# Designing a minibinder against a YbaB/EbfC family protein

A glutamine stands out on one helix of this target, a hydrogen-bonding side chain beside a stretch of oily methionines and leucines. The target is a YbaB/EbfC family nucleoid-associated protein from the PVC group of bacteria, and the starting point was a helical minibinder of 91 residues. Every structure and outcome here came from computation, so the effects are plausible but untested by experiment.

Target sequence: MANMVEMMKQMKQLKKMQKELKRKVVTAASPDGAVTVEARGDMSIKSVEIAPEALTSMDAKRLSDMVTRTVNSAMDSAKKAAAGDMSKLAGSAGLGSMFGGQ

Starting binder: EETFEEVVEYFLSSGSTLFRAMGAAAEEMKDKKEALKLLLSLKDLFEENGVDPSKFKNFEDIFEKLSPESQEEFIQKIFKFFNFAVEEANQ

Co-folded model of the target and the binder:
Amino acid sequence: MANMVEMMKQMKQLKKMQKELKRKVVTAASPDGAVTVEARGDMSIKSVEIAPEALTSMDAKRLSDMVTRTVNSAMDSAKKAAAGDMSKLAGSAGLGSMFGGQ
Amino acid sequence: EETFEEVVEYFLSSGSTLFRAMGAAAEEMKDKKEALKLLLSLKDLFEENGVDPSKFKNFEDIFEKLSPESQEEFIQKIFKFFNFAVEEANQ
């Protein structure tokens, strides 16, 4: 009984951590600011914004390449943000104190 | 023998955000040998129970499919990884 209750409490903590990771949003932009991408911690894309100037100053191929690079950068940033948040969430949830053999 | 990159990719391919985040965290860790050991231990648990983590969007559904003994190990292995992640962050 006590072991089962503790496991359910631990599962709740992990569910909470996963929910917070899914809510994370990160932003990447091309060097000139022509393309801006928002990505979520669940690896979905929230938005892609293209500056109006880019539509007149670039052909479709060049703009598409820039969007691709910016999306890949946003995905990398989302991965790194999830990694950083994992440590922080684990620490603030008190998971390290369980390791101490309390 | 499985390499660090192969095991990380296994976790990055998981359907659950939690396990993808574990793979991503391992890539950022200084002690990749310890990260590999911890992730491989969890991967072995999945394989012993016939679980493919890429088929589950939520890690709690994996928990429900494990034997009672493996359920306890599952939680302990995840927490062990997180405790290691906290130690790495405090360096």

That glutamine is the target's Gln18. Each mutant below carried one or two binder substitutions and was compared with the best design so far.

## Helix 2 and the patch around the target's Leu14

The first mutant combined A25M and I78Y. The binder's Ala25 had rested on the target's Ala83, and its Ile78 on the target's Leu14. The verdict was a large predicted loss. No reliable bound structure emerged; either bulkier residue may have crowded the interface.

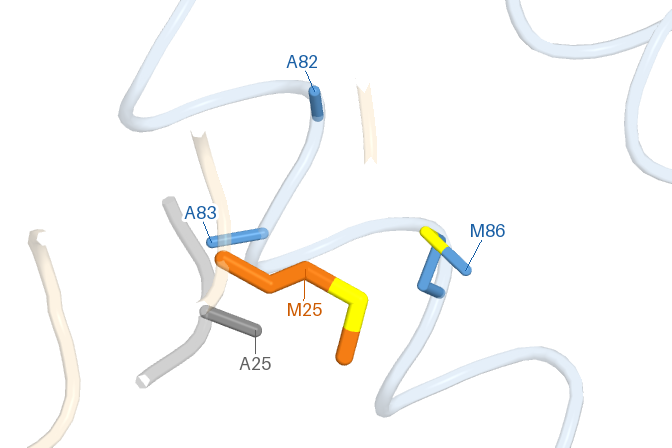
A25M near the target's Ala82, Ala83 and Met86, with the old side chain in gray, the new one in orange and target residues in blue. Only one of the repeated predictions is pictured each time, with dashes for its possible hydrogen bonds; the description keeps to bonds found in a majority of the models.

F59Y added a hydroxyl to a binder ring that lay against the target's Met11, Leu14, Lys15 and Gln18. It was a major loss for predicted binding. The model could not place this mutant with confidence, perhaps because a hydroxyl is costly to bury in largely nonpolar surroundings.

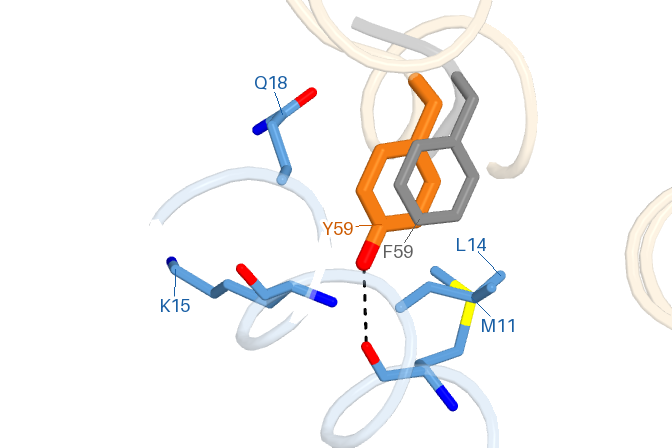
F59Y beside the target's Met11, Leu14, Lys15 and Gln18.

E28Q neutralized a binder glutamate that grazed the target's Lys80 and Ala83. The modelled interaction lost strength. Yet the glutamine packed against both residues and the target's Lys79, so the contacts do not explain the decline.

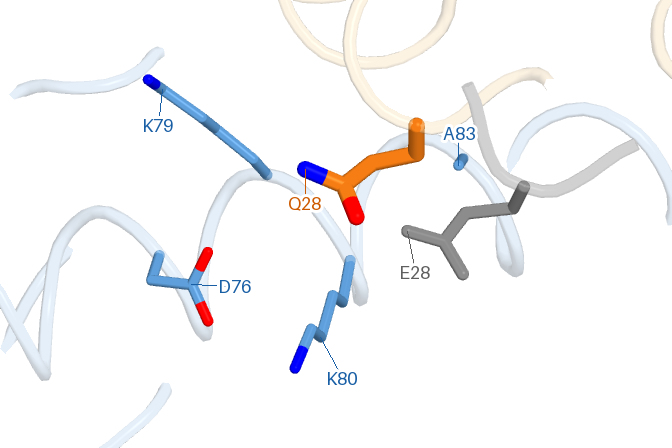
E28Q near the target's Lys79, Lys80 and Ala83.

T17E came with I78M. The binder's Thr17 had touched the target's Gln18, Leu21 and Lys22, while Ile78 met the target's Leu14. This mutant showed far poorer predicted binding. It had no dependable pose, and either loss of a compact, branched side chain could have been responsible.

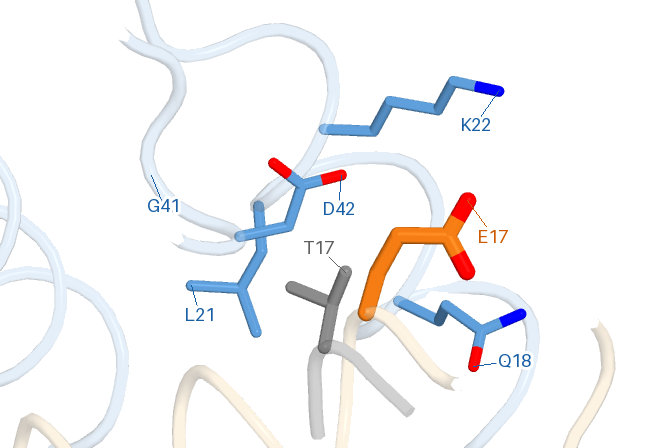
T17E among the target's Gln18, Leu21, Lys22 and Asp42.

## Helices 4 and 5 on the nonpolar face

F82L shrank a binder residue nestled among the target's Leu14, Met17, Met86 and Leu95. The computed verdict was a gain, and F82L was carried forward. Leucine kept all those partners except Leu14, while the binder's Ala21 reached the target's Ala82 and its Phe79 reached the target's Phe99. A smaller hydrophobic residue may have let the surfaces settle together.

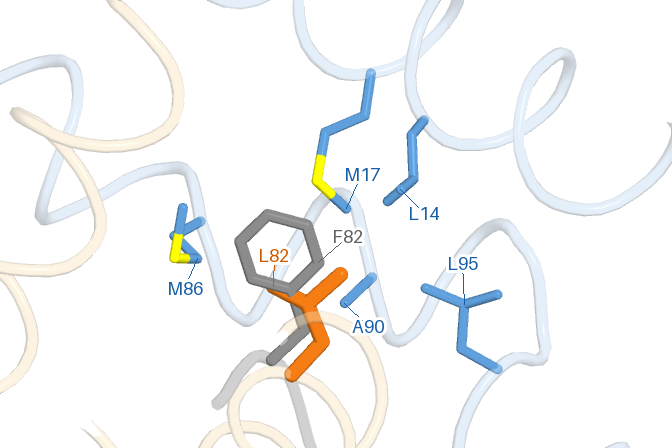
F82L among the target's Leu14, Met17, Met86 and Leu95.

F59R and E60P changed neighbors in the binder's helix 4. Phe59 had covered the patch around the target's Leu14, and Glu60 had touched the target's Lys15 and hydrogen-bonded to its Gln18. The pair was a heavy loss for predicted binding. No trustworthy pose remained. Arginine brings charge to an oily patch and proline can disrupt a helix, so either was a plausible cause.

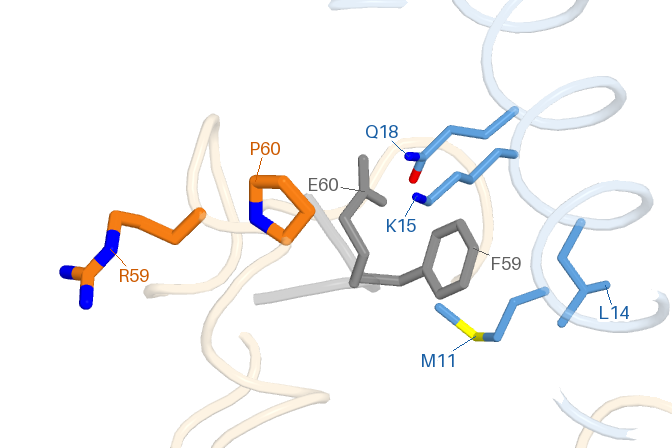
F59R and E60P, laid onto the earlier design's pose, near the target's Leu14, Lys15 and Gln18.

N83L replaced a binder asparagine that lay against the target's Phe99. The modelled interaction weakened sharply. With no reliable complex to inspect, the reason stayed unclear.

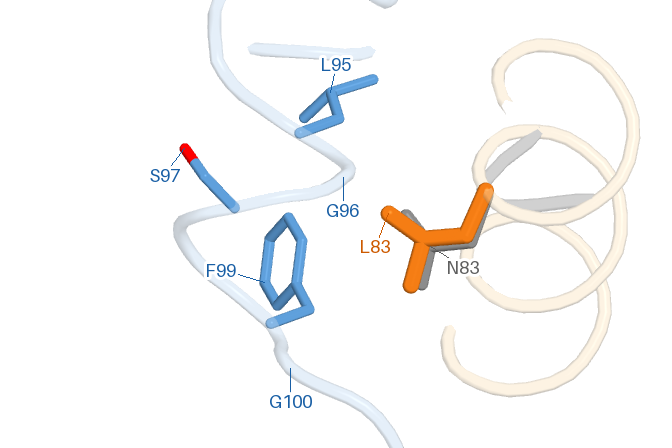
N83L, laid onto the earlier design's pose, near the target's Leu95 and Phe99.

F59L was paired with V86K. The binder's Phe59 had spanned the target's Met11, Leu14, Lys15 and Gln18, and its Val86 had touched the target's Ala90. The mutant showed better predicted binding, and both substitutions were kept. Leu59 held on to Leu14 and Gln18, while Lys86 reached the target's Gly91 as well as Ala90. Unlike tyrosine or arginine, leucine kept position 59 wholly nonpolar, though neither substitution could be credited alone.

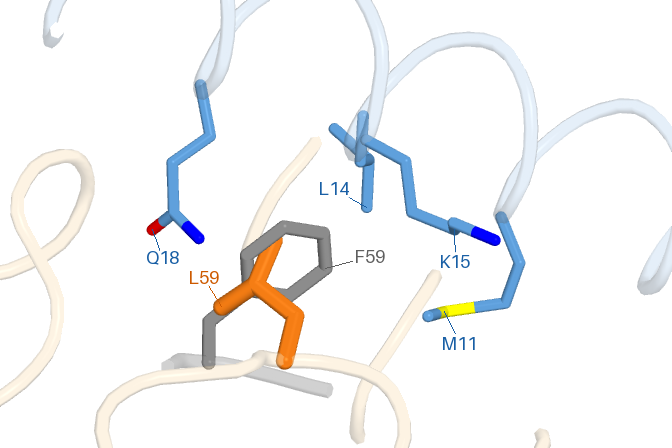
F59L beside the target's Met11, Leu14, Lys15 and Gln18.

## The edges of the interface and beyond

N83M altered the binder's Asn83, which by then only brushed the target's Leu95. The predicted verdict was neutral, so it was not adopted. Methionine packed on the target's Leu95 and Phe99. Its flexible chain may have fitted where branched leucine had not, although the surrounding design had also changed.

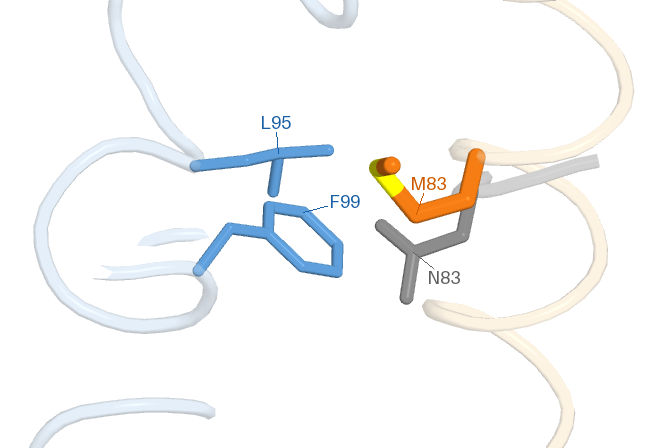
N83M near the target's Leu95 and Phe99.

K37E reversed a charge on the binder's helix 3, where the lysine had no lasting target contact. It was binding-neutral in the model. Glutamate found no partner either, as suited a position away from the interface.

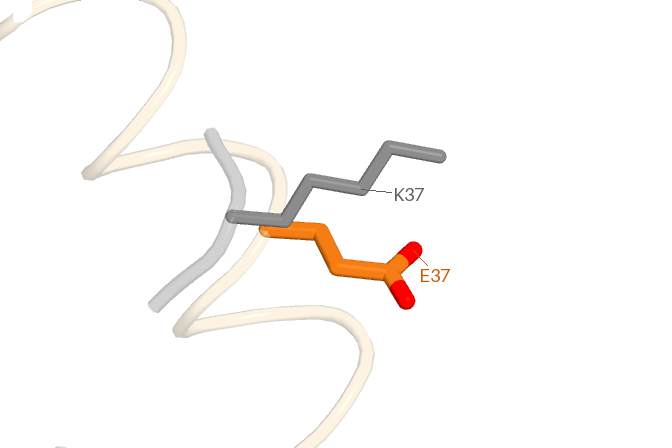
K37E, with no target residue close enough to draw.

E72Q removed the charge from a binder residue resting on the target's Met7. The computed interaction kept about the same strength. Glutamine only skimmed Met7, suggesting that this contact mattered little.

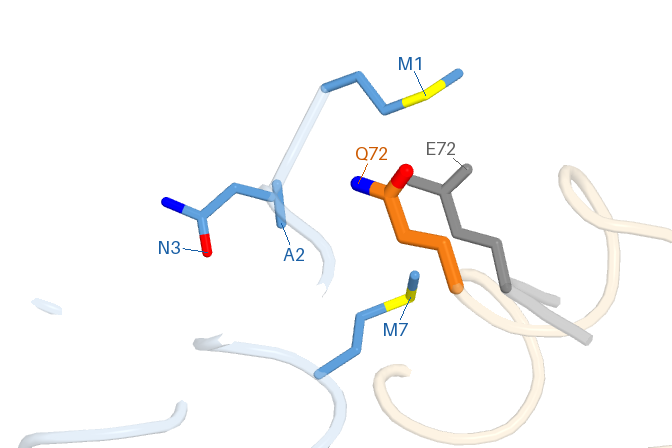
E72Q near the target's Met1, Ala2, Asn3 and Met7.

## Around the target's Gln10, Gln18 and Met86

I75K came with A85F. The binder's Ile75 had packed against the target's Met7, Gln10 and Met11, and its Ala85 had lightly touched the target's Met86 and Ser87. The mutant showed much poorer predicted binding. Lys75 hydrogen-bonded to Gln10 but gave up both methionines. Phe85 settled on the target's Ala83, Met86 and Ser87, while the binder's Ala21 and Met22 lost Met86. Lost nonpolar packing at either site could have been the cause.

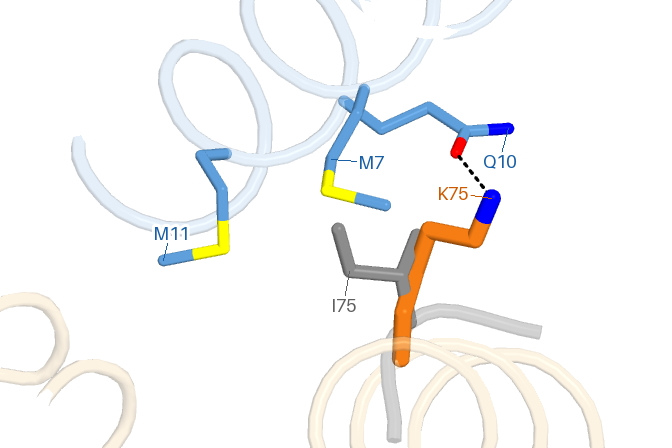
I75K beside the target's Met7, Gln10 and Met11.

T17N and E60D were tried together. The binder's Thr17 had made a backbone hydrogen bond with the target's Gln18 and packed on its Leu21 and Lys22; Glu60 had formed a salt bridge with the target's Lys15. The verdict was a predicted loss. Asn17 hydrogen-bonded to Gln18 but left Leu21 and Lys22, and Asp60 kept the salt bridge without the packing. The binder's Leu18 also lost its backbone bond with Gln18. The polar contacts apparently could not compensate, though the two effects were inseparable.

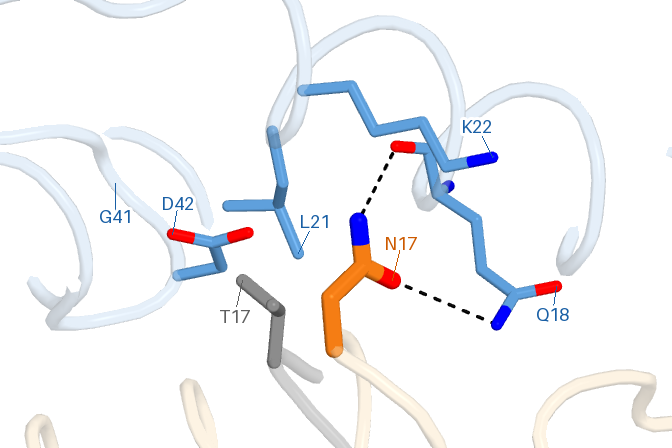
T17N among the target's Gln18, Leu21, Lys22 and Asp42.

I75Y put a ring where the binder's isoleucine met the target's Met7, Gln10 and Met11. It was a loss for predicted binding. Tyrosine kept those partners, added the target's Leu14 and hydrogen-bonded to Met7's backbone. Contacts along the binder's helix 2 shifted, however, so the extra bulk may have unsettled the wider fit.

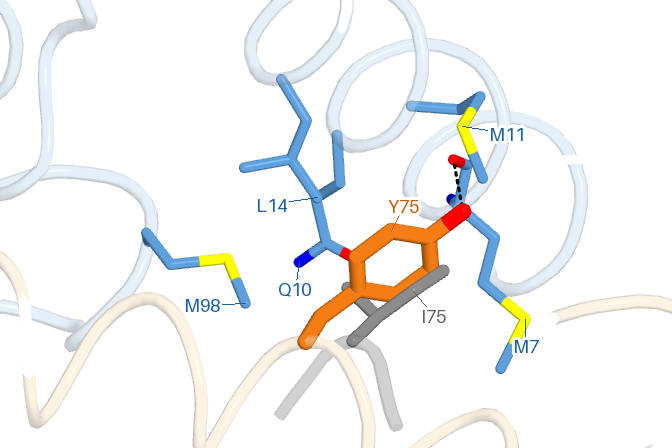
I75Y near the target's Met7, Gln10, Met11 and Leu14.

F63A and F79Y changed two binder rings. Phe63 had rested on the target's Met11, and Phe79 on the target's Gln10, Leu14, Leu95 and Phe99. The modelled interaction roughly held its strength, and the pair was set aside. Ala63 scarcely reached Met11, while Tyr79 lost Phe99 but hydrogen-bonded to Gln10's backbone. Both changes may have been mild, or they may have cancelled.

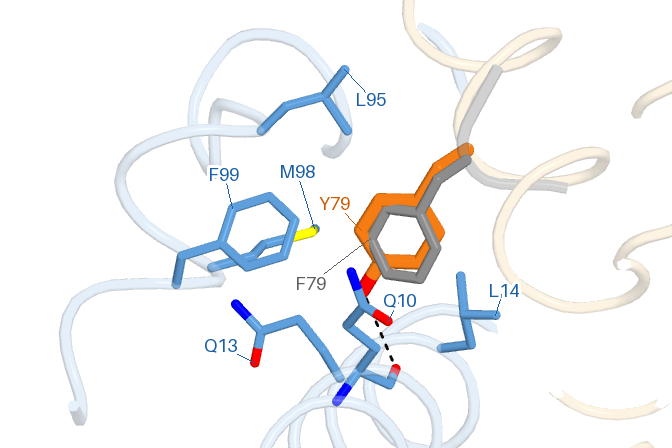
F79Y among the target's Gln10, Leu14, Leu95 and Phe99.

A21F enlarged a binder alanine tucked against the target's Ala82 and Met86. The mutant showed far poorer predicted binding. The ring added the target's Met17, Leu21 and Leu89, but the binder's Leu18 lost the target's Met17 and Met86, and its Lys57 lost a backbone hydrogen bond with the target's Gln18. The ring probably displaced its neighbors in a tight space.

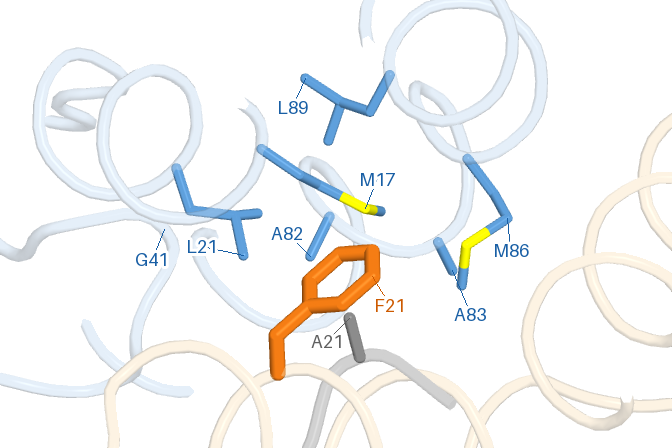
A21F among the target's Met17, Leu21, Ala82, Met86 and Leu89.

## The rim of the site

N90Q lengthened a residue near the binder's C-terminus that had no persistent target contact. The computed verdict was neutral. Glutamine likewise found no steady partner.

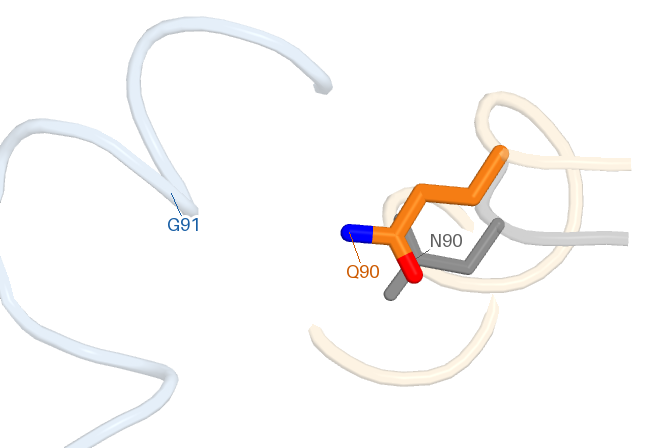
N90Q near the target's Gly91.

E28T shortened the binder's Glu28, which just grazed the target's Lys80. It was a gain for predicted binding and was kept. Threonine packed against the target's Lys79 and Lys80, and the binder's Ala24 reached the target's Met43, although its Leu18 lost some packing. Since glutamine had also removed the charge and fared worse, threonine's compact shape was the likelier reason.

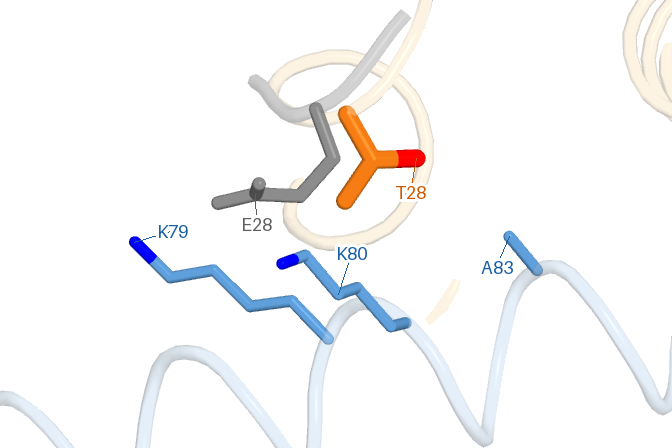
E28T near the target's Lys79, Lys80 and Ala83, with the old binder laid onto the new pose.

## The whole interface

The best design overall carried E28T, F59L, F82L and V86K. It was predicted to bind far better than the start, with a confidently modelled interface.

Final binder: EETFEEVVEYFLSSGSTLFRAMGAAAETMKDKKEALKLLLSLKDLFEENGVDPSKFKNLEDIFEKLSPESQEEFIQKIFKFLNFAKEEANQ

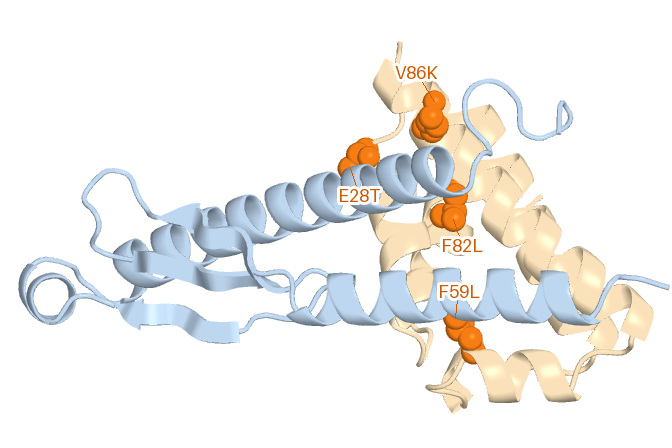
The final complex, with the target in pale blue, the binder in pale orange and side chains that differ from the start as orange spheres.

## What this target wants

The predictions favored a nonpolar core of moderately sized side chains. The binder's Leu59, Ile78 and Phe79 covered the target's Leu14, and Ile75 lay across the target's Met7 and Met11. The binder's Met22, Ala25, Phe81, Leu82 and Ala85 surrounded the target's Met86, with leucine preferred to phenylalanine at 82.

Polar contacts framed that core. The binder's Ser16, Thr17 and Leu18 hydrogen-bonded with the target's Gln18, the latter two through backbone bonds, and its Glu27 and Glu60 formed salt bridges with the target's Lys79 and Lys15, respectively. At the rim, the model favored compact threonine at binder position 28; Lys86 arrived only alongside Leu59.

The predictions argued against large rings at binder positions 21 and 75, a hydroxyl-bearing ring at 59 and leucine at 83. Replacements at 17, 25, 60, 78 and 85 fared badly only in pairs, so caution there is less certain. Above all, the model favored a snug fit over extra contacts, since several mutants touched more of the target and were still predicted to bind worse.